# Side-chain replacements in a minibinder for an NADP oxidoreductase

The target was an NADP oxidoreductase, or possibly one domain of it. Its binding site combined helices and loops, with aromatic and aliphatic side chains set among charged ones.

Target sequence: MKKIGIIGAGFVGQACATLFMQAGYQVMLSNSRDKNTLFSVARGIGCEIGCQQEAIEFGDIIMAAIPFINYPQLPTEMLANKIVLDTMNYYPKRDGHFQQLDNYEITTSELIAKHLNKSKLIKVFNAILAKDIVKDAKPNDKLNRRAIPVAGDDLLAKQVIFELLDRVGFDYVDVGSLSASWKFERAKPAYCFPFNRQQLQNALMQAQRDIELPENSWNKLLQN

Starting minibinder, 92 residues: SEKKRKAKALAKEMRSILKKIYKKTKSPKIKKTAEEALMSAEKLIKYLVANMDMALKLFLDYLDELNEQLDPKDPLAIQLKSAAGRYMKVIS

Structure prediction before any mutation:
Amino acid sequence: MKKIGIIGAGFVGQACATLFMQAGYQVMLSNSRDKNTLFSVARGIGCEIGCQQEAIEFGDIIMAAIPFINYPQLPTEMLANKIVLDTMNYYPKRDGHFQQLDNYEITTSELIAKHLNKSKLIKVFNAILAKDIVKDAKPNDKLNRRAIPVAGDDLLAKQVIFELLDRVGFDYVDVGSLSASWKFERAKPAYCFPFNRQQLQNALMQAQRDIELPENSWNKLLQN
Amino acid sequence: SEKKRKAKALAKEMRSILKKIYKKTKSPKIKKTAEEALMSAEKLIKYLVANMDMALKLFLDYLDELNEQLDPKDPLAIQLKSAAGRYMKVIS
């Protein structure tokens, strides 16, 4: 049975812990604080708690569910050879401006991968609302599933994540390498909307590197 | 709908708590995060929460960041976490 360590106990981390527990994975939740701050949350989910180091040692797969600005705090050497799930999103108002990102020289996941240069980084679960992670999962219905975009440079690691997504109840689209992951970053057509596989492929194809959609763009789609 | 009404009421409750955090804090980092969370909350209150998924994602992200920044024993942090939990249950 694969074990999943989660770094970050916000809404995404908690929702993913619940999702993985429901699918039969063993889960250890952690944050940057004293692990005892997680006691109540973990009791509700039914998962284990630990400090960051314990969660990394515990997990075969490590999910990073922290603010993007904090990615340099992730321990490169401890994460060596681990599959690391990048759920993070760059938001300049929150994170400050990064010239390489703003000039489209690299993607957010490529920047993170420079720091985590010994890990198998997979961008996944960044483009789904925490409220939808458990709600939209359909482990027993393969015909009517939401699709999740996935990007990463390690093909075997991506296959592990495709199997995970199928087990928890999502379809997927392999977007390619981390260099292509901009297609489902914040404010792109594929970002945080419940598409099936074909709709997701179409939304990914419509993405333009230098165009960000307005905050209310999907409200118009729902009304049409 | 009743779900939209409950979500709006909880967003207003969180707005009130966020205003108190913004006024009380001496941390420039907390003040900035609270300000951004307030701006997101105002948009969600104005435009009916369920139809603004990108704005909701941003609001939830700022709430998570603020929860990480605040002292977990601070009464305002406890109130915000409680309101956010109830909000998530309503909108799920």
């Amino acid at each position: 049975m694969k074990k999943i360590g989660i770094i970050g106990a916000g809404f995404v981390g908690q929702a993913c812990a619940t999702l993985f527990m429901q699918a039969g994975y063993q889960v250890m939740l952690s944050n940057s604080r004293d692990k005892n701050t997680l006691f109540s949350v973990a009791r509700g989910i039914g998962c284990e708690i630990g400090c960051q180091q314990e969660a990394i040692e515990f997990g075969d797969i490590i999910m990073a569910a922290i603010p993007f600005i904090n990615y340099p705090q992730l321990p490169t050497e401890m994460l060596a050879n681990k599959i690391v799930l990048d759920t993070m999103n760059y938001y300049p108002k929150r994170d400050g401006h990064f010239q390489q990102l703003d000039n489209y020289e690299i993607t957010t996941s490529e920047l993170i991968a420079k720091h985590l240069n010994k890990s198998k980084l997979i961008k996944v679960f960044n483009a789904i609302l925490a409220k939808d992670i458990v709600k939209d999962a359909k482990p027993n219905d393969k015909l009517n599933r939401r699709a999740i975009p996935v990007a990463g440079d390690d093909l075997l690691a991506k296959q592990v994540i495709f199997e995970l997504l199928d087990r928890v109840g999502f379809d997927y689209v392999d977007v390619g390498s981390l260099s292509a992951s901009w297609k489902f970053e914040r404010a792109k057509p594929a970002y945080c909307f419940p598409f099936n596989r074909q709709q997701l492929q179409n939304a990914l194809m419509q993405a333009q590197r230098d165009i960000e959609l307005p905050e209310n763009s999907w409200n118009k789609l729902l009304q049409n | 709908s009743e779900k939209k009404r409950k979500a709006k009421a909880l967003a207003k409750e969180m707005r009130s708590i966020l205003k108190k955090i913004y006024k009380k804090t001496k941390s420039p980092k907390i003040k900035k995060t609270a300000e951004e969370a307030l701006m997101s909350a105002e948009k969600l209150i104005k435009y009916l929460v369920a139809n603004m998924d990108m704005a909701l994602k941003l609001f939830l992200d700022y709430l998570d960041e603020l929860n990480e920044q605040l002292d977990p024993k601070d009464p305002l942090a406890i109130q915000l976490k409680s309101a956010a939990g109830r909000y998530m249950k309503v909108i799920s």

The binder's third helix ran across target F11, Y91 and L129, with helices 2 and 4 adding contacts. Nothing was measured experimentally: all structures and binding effects were computational predictions. Each step modified the best design so far and was judged against it.

## Step 1: M52→H + A55→N + D64→M

Predicted binding of the M52→H + A55→N + D64→M variant was impaired, and it was dropped. Binder M52 and A55 had contributed little contact, but D64 in helix 3 had rested against target G10 and F11, hydrogen-bonding to the F11 backbone. Methionine is a poor substitute in such a bond, although the variant could not be placed reliably enough to confirm the loss.

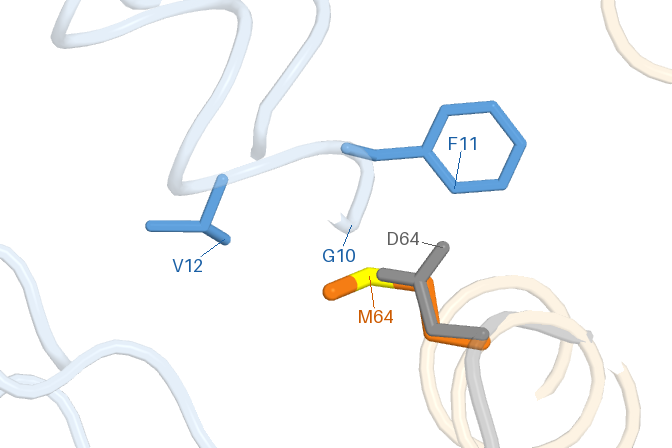
D64→M laid onto the earlier pose near target G10, F11 and V12, with the old side chain gray, the new orange and the target blue. Here and below, any dashes link polar atoms that lie close in one sampled model; the description keeps to bonds found in a majority of the models.

## Step 2: N67→E + S92→E

With N67→E + S92→E swapped in, the design ended up a weaker predicted binder and was discarded. Binder N67 had bonded to target R33 through its backbone, while terminal S92 had grazed target K131 and K135. The new pose was uncertain, leaving the decline unexplained.

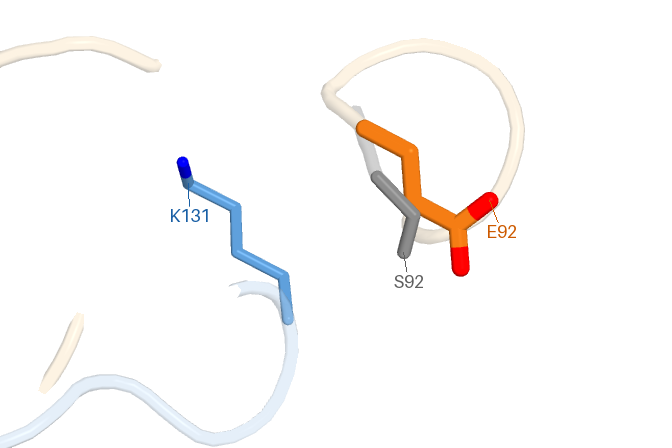
S92→E beside target K131.

## Step 3: K57→H + L58→I + L70→D

In silico, affinity declined with K57→H + L58→I + L70→D, so the starting design stayed. In helix 3, K57 had lain against target L129, Y191 and C192, and L58 against target Y91. The backbone of binder L70 had bonded to target R33. Reshaped side chains may have fitted less well, but no dependable pose emerged.

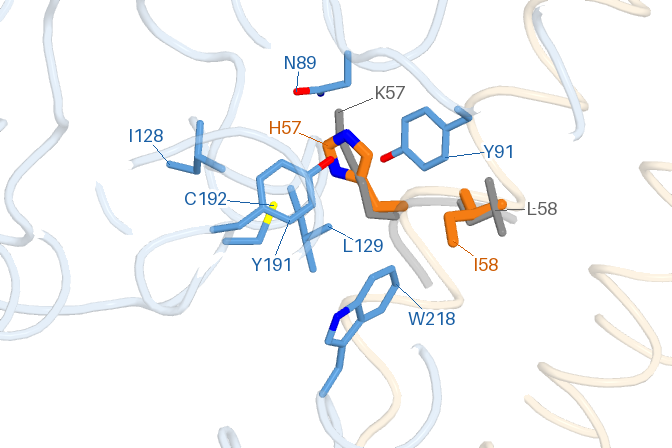
K57→H + L58→I among target Y91, L129, Y191 and C192.

## Step 4: D53→V + D61→Q + Y62→D

D53→V + D61→Q + Y62→D was computed to reduce affinity and was rejected. Along helix 3, D53 had touched target L129, D61 had skimmed target R94, and Y62 had covered target Y91 and R94. Losing the aromatic ring was one plausible cause, though the variant's placement was unresolved.

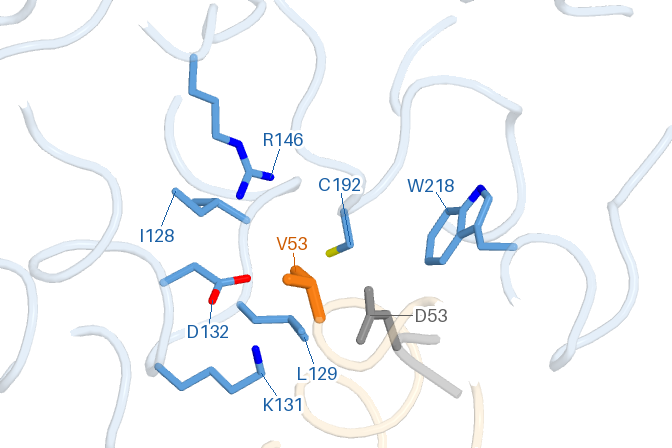
D53→V laid onto the earlier pose near target L129, C192 and W218.

## Step 5: L60→M + E65→W + E68→D

In a binder carrying L60→M + E65→W + E68→D, affinity was expected to hold steady, and the set was not adopted. Binder M60 kept leucine's contact with target F11. Binder W65 gave up a salt bridge to target R94 but leaned on target P67 and R94, while binder D68 added a hydrogen bond to target S32. Gains and losses may have cancelled.

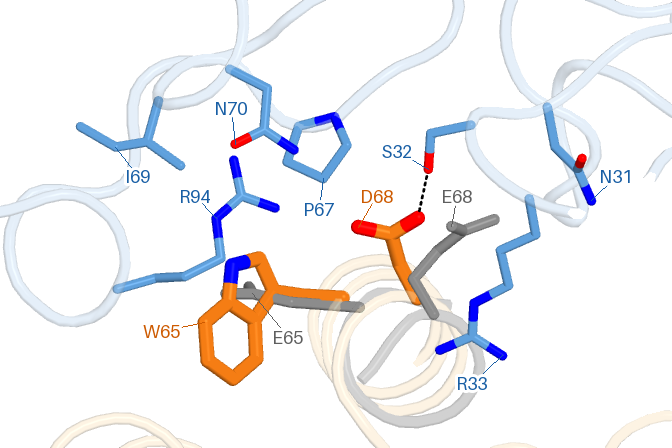
E65→W + E68→D near target S32, R33, P67 and R94.

## Step 6: K43→T + E68→D

Modelled binding was impaired by K43→T + E68→D, which was set aside. K43 in helix 2 had formed a salt bridge with target E215, which threonine cannot reproduce. The earlier tolerance of binder D68 pointed toward position 43, but without a trustworthy pose or a single replacement, this remained tentative.

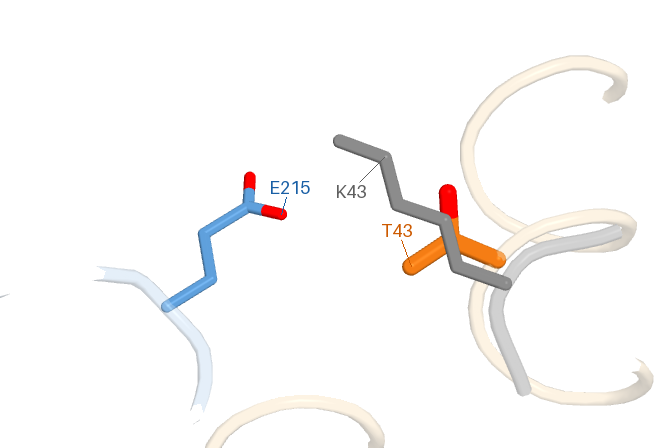
K43→T laid onto the earlier pose beside target E215.

## Step 7: M39→E

Swapping in M39→E gave a stronger predicted binder, which became the best design so far. Methionine at this helix 2 position had made no lasting contact, whereas glutamate formed a salt bridge with target K93. The new charge pair probably explained the gain.

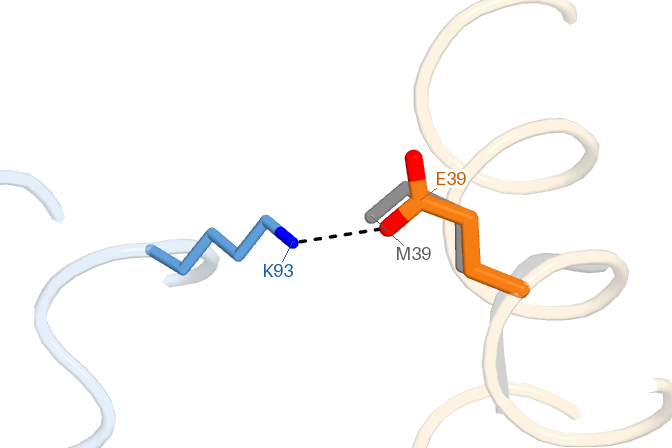
M39→E beside target K93.

## Step 8: K43→A + L60→E

Computed affinity declined sharply with K43→A + L60→E, and neither was kept. Alanine removed the charge that had paired with target E215, and glutamate replaced the leucine resting on target F11. Burying a carboxylate against a phenyl ring is usually costly, but the variant had no reliable pose to examine.

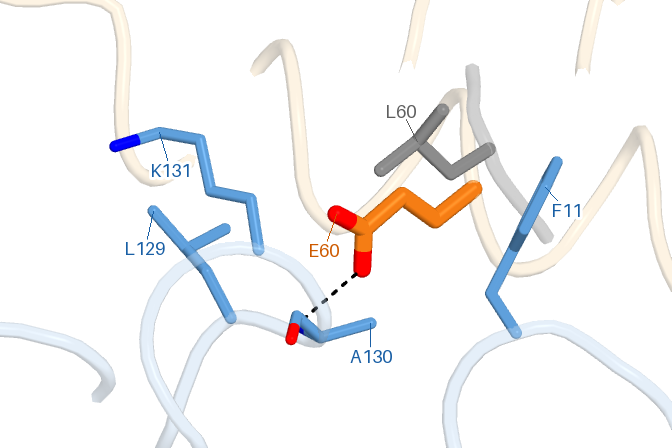
L60→E near target F11, L129, A130 and K131.

## Step 9: K32→R + E39→D + L60→A

The predictions marked K32→R + E39→D + L60→A as strongly affinity-reducing, and it was dropped. Binder K32 had only brushed target K93. Shortening binder E39 may have strained its bridge to that lysine, and shortening L60 may have uncovered target F11. The uncertain pose settled neither possibility.

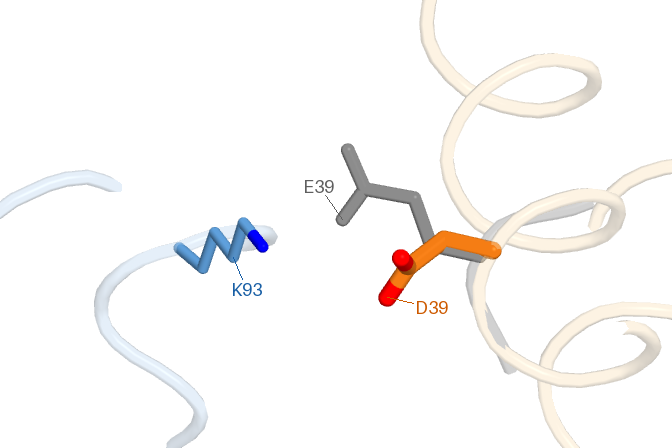
E39→D laid onto the earlier pose beside target K93.

## Step 10: E36→L + A50→D

Once the binder carried E36→L + A50→D, its predicted affinity rose greatly, and both were carried forward. E36 in helix 2 had scarcely reached target K93, but leucine settled against target K93 and R94, presumably along their aliphatic stems. Binder loop position 50 made no steady contact either way, although its role was not isolated. Elsewhere, binder L56 gained contact with target L129, binder E65 reached target P67, and binder K57 hydrogen-bonded to the target I128 backbone.

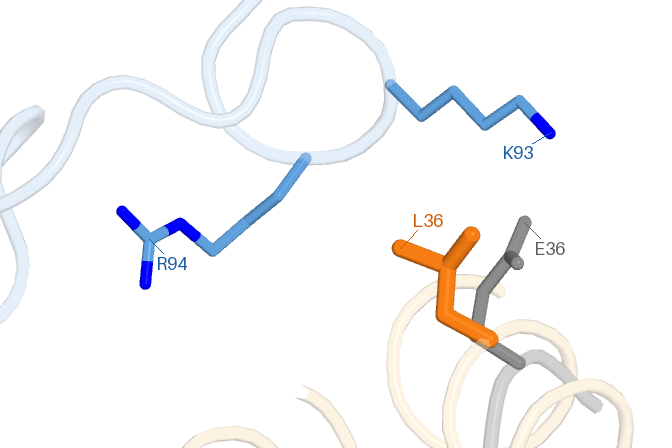
E36→L beside target K93 and R94.

## Step 11: L56→V

Predicted binding of the L56→V variant was severely impaired, so leucine stayed. From helix 3, leucine had spanned target L129 and K131, while valine touched only L129. Binder K57 also lost its bond to target I128, and binder K43 its packing against target E215. Hydrophobicity alone was apparently insufficient; reach and leucine's greater helix propensity may both have mattered.

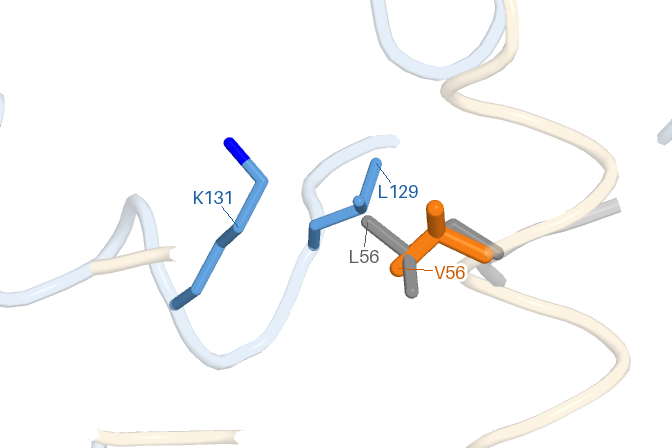
L56→V beside target L129 and K131.

## Step 12: L36→E + K57→M + I91→E

With L36→E + K57→M + I91→E, the design ended up a much weaker predicted binder and was rejected. Binder E36 traded leucine's packing for a salt bridge to target K93. Binder M57 touched target Y91 and L129 but lost I128, Y191 and C192, and binder D61 lost its hydrogen bond to target Y91. In helix 4, E91 shifted from target K131 to K135. The new salt bridge evidently could not offset the combined losses.

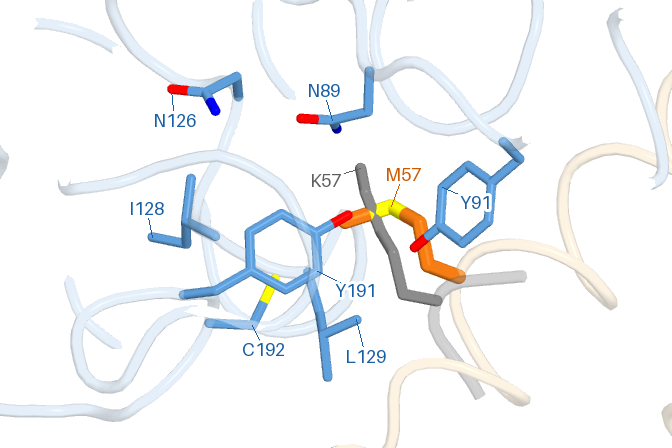
K57→M among target Y91, I128, L129, Y191 and C192.

## Step 13: P72→Q

In silico, P72→Q left affinity on par with the best design so far, and proline was retained. Glutamine in this binder loop lay more fully against target R33, but the extra contact brought no evident benefit.

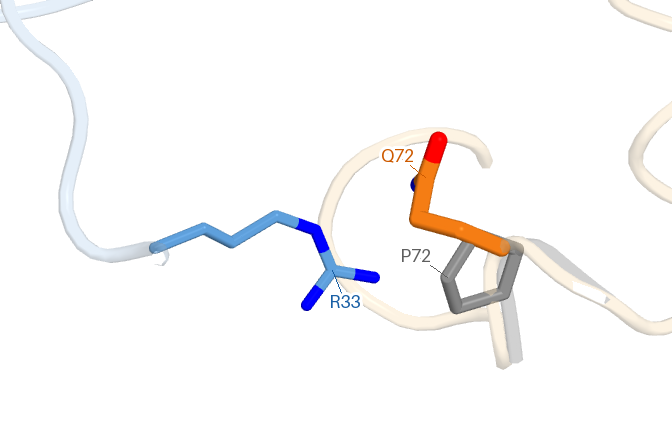
P72→Q beside target R33.

## Step 14: E39→I + L56→R + E65→D

E39→I + L56→R + E65→D was modelled as affinity-reducing and was discarded. Binder I39 lost the bridge to target K93, while R56 still spanned target L129 and K131. Binder D65 kept the bridge to target R94 but no longer packed against it or target P67. The bond from binder K57 to target I128 also disappeared, so several losses could have contributed.

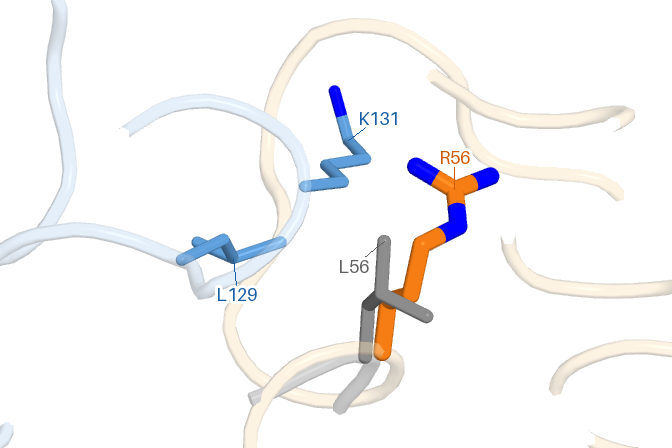
L56→R beside target L129 and K131.

## Step 15: K57→P + Q69→D

For a binder carrying K57→P + Q69→D, affinity was expected to fall steeply, and the pair was dropped. Proline kept only the contact with target L129, while binder position 69 still just grazed target R33. Proline within helix 3 may have distorted it, consistent with packing also lost at binder L36, K43 and D53.

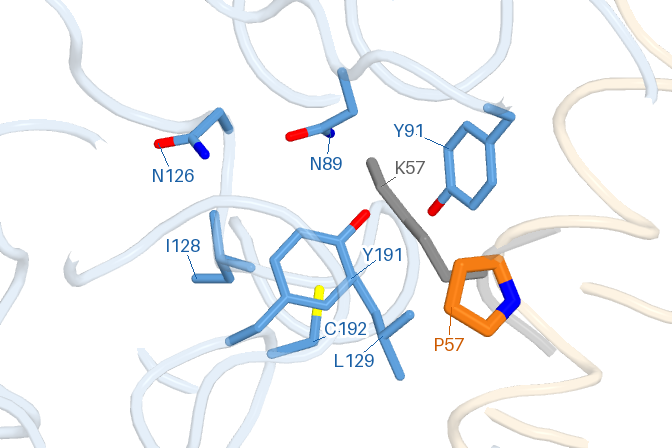
K57→P among target I128, L129, Y191 and C192.

## Step 16: D64→V + E65→V + S92→E

Computed binding was greatly impaired by D64→V + E65→V + S92→E, which was not kept. The binder adopted a different pose: positions 64 and 65 left target F11 and R94 for the region around target P214, and binder E92 skirted target W218 and L222. The two lost carboxylates had probably helped orient helix 3.

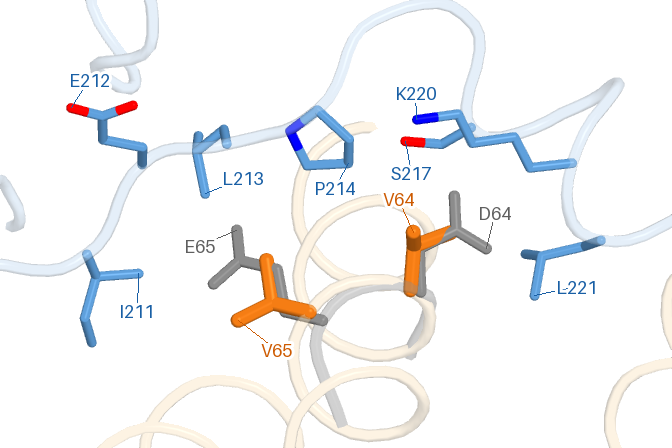
D64→V + E65→V near target L213, P214, S217 and K220, with the old binder laid onto the new pose.

## Step 17: K32→Q + D53→P + Q69→D

Swapping in K32→Q + D53→P + Q69→D produced a stronger predicted binder, and all three were kept. Binder Q32 turned a glancing contact into a hydrogen bond with the target K93 backbone, while D69 remained marginal. Binder P53 exchanged target L129 for C192 and W218. The backbones of binder M54 and A55 bonded to target E215 as binder K43 released it. Proline often suits the start of a helix, where it sat here, but its contribution was not isolated.

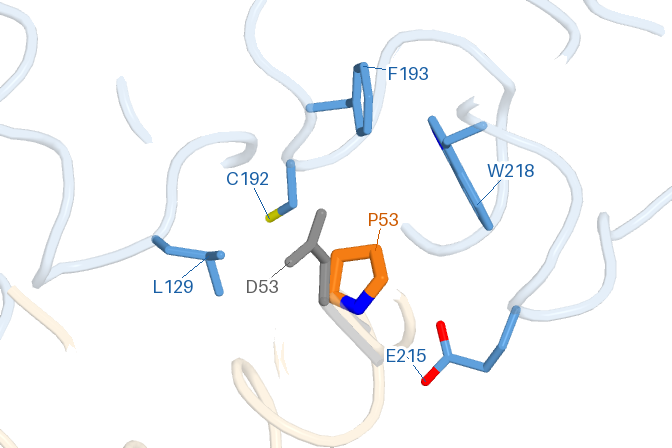
D53→P near target L129, C192, E215 and W218.

## The resulting design

The best design overall carried K32→Q + E36→L + M39→E + A50→D + D53→P + Q69→D and was predicted to bind far better than the start.

Final sequence: SEKKRKAKALAKEMRSILKKIYKKTKSPKIKQTAELALESAEKLIKYLVDNMPMALKLFLDYLDELNEDLDPKDPLAIQLKSAAGRYMKVIS

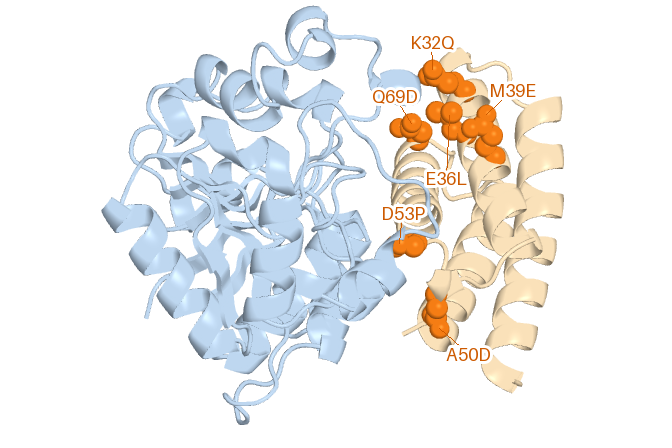
The final complex, with the target pale blue, the binder pale orange and the side chains that differ from the start as orange spheres.

## What the target wanted from a binder

The predictions favored an interface carried by helix 3. Its nonpolar contacts came from L56 across target L129 and K131, leucine or perhaps methionine at position 60 on target F11, L58 and Y62 on target Y91, and P53 and M54 against target W218. Its polar contacts came from K57 and D64, bonded to the target backbone, D61 at target Y91, and E65 paired with target R94. On helix 2, the favored arrangement surrounded target K93 with a hydrogen-bonding Q32, a hydrophobic L36 and an acidic E39. On helix 4, hydrophobic M88 and I91 met target K131.

Single replacements gave the clearest predictions: prefer glutamate to methionine at binder position 39, and avoid valine at 56. Less directly, combined replacements argued against replacing binder K57, putting an acidic or very small residue at 60, or making both 64 and 65 nonpolar.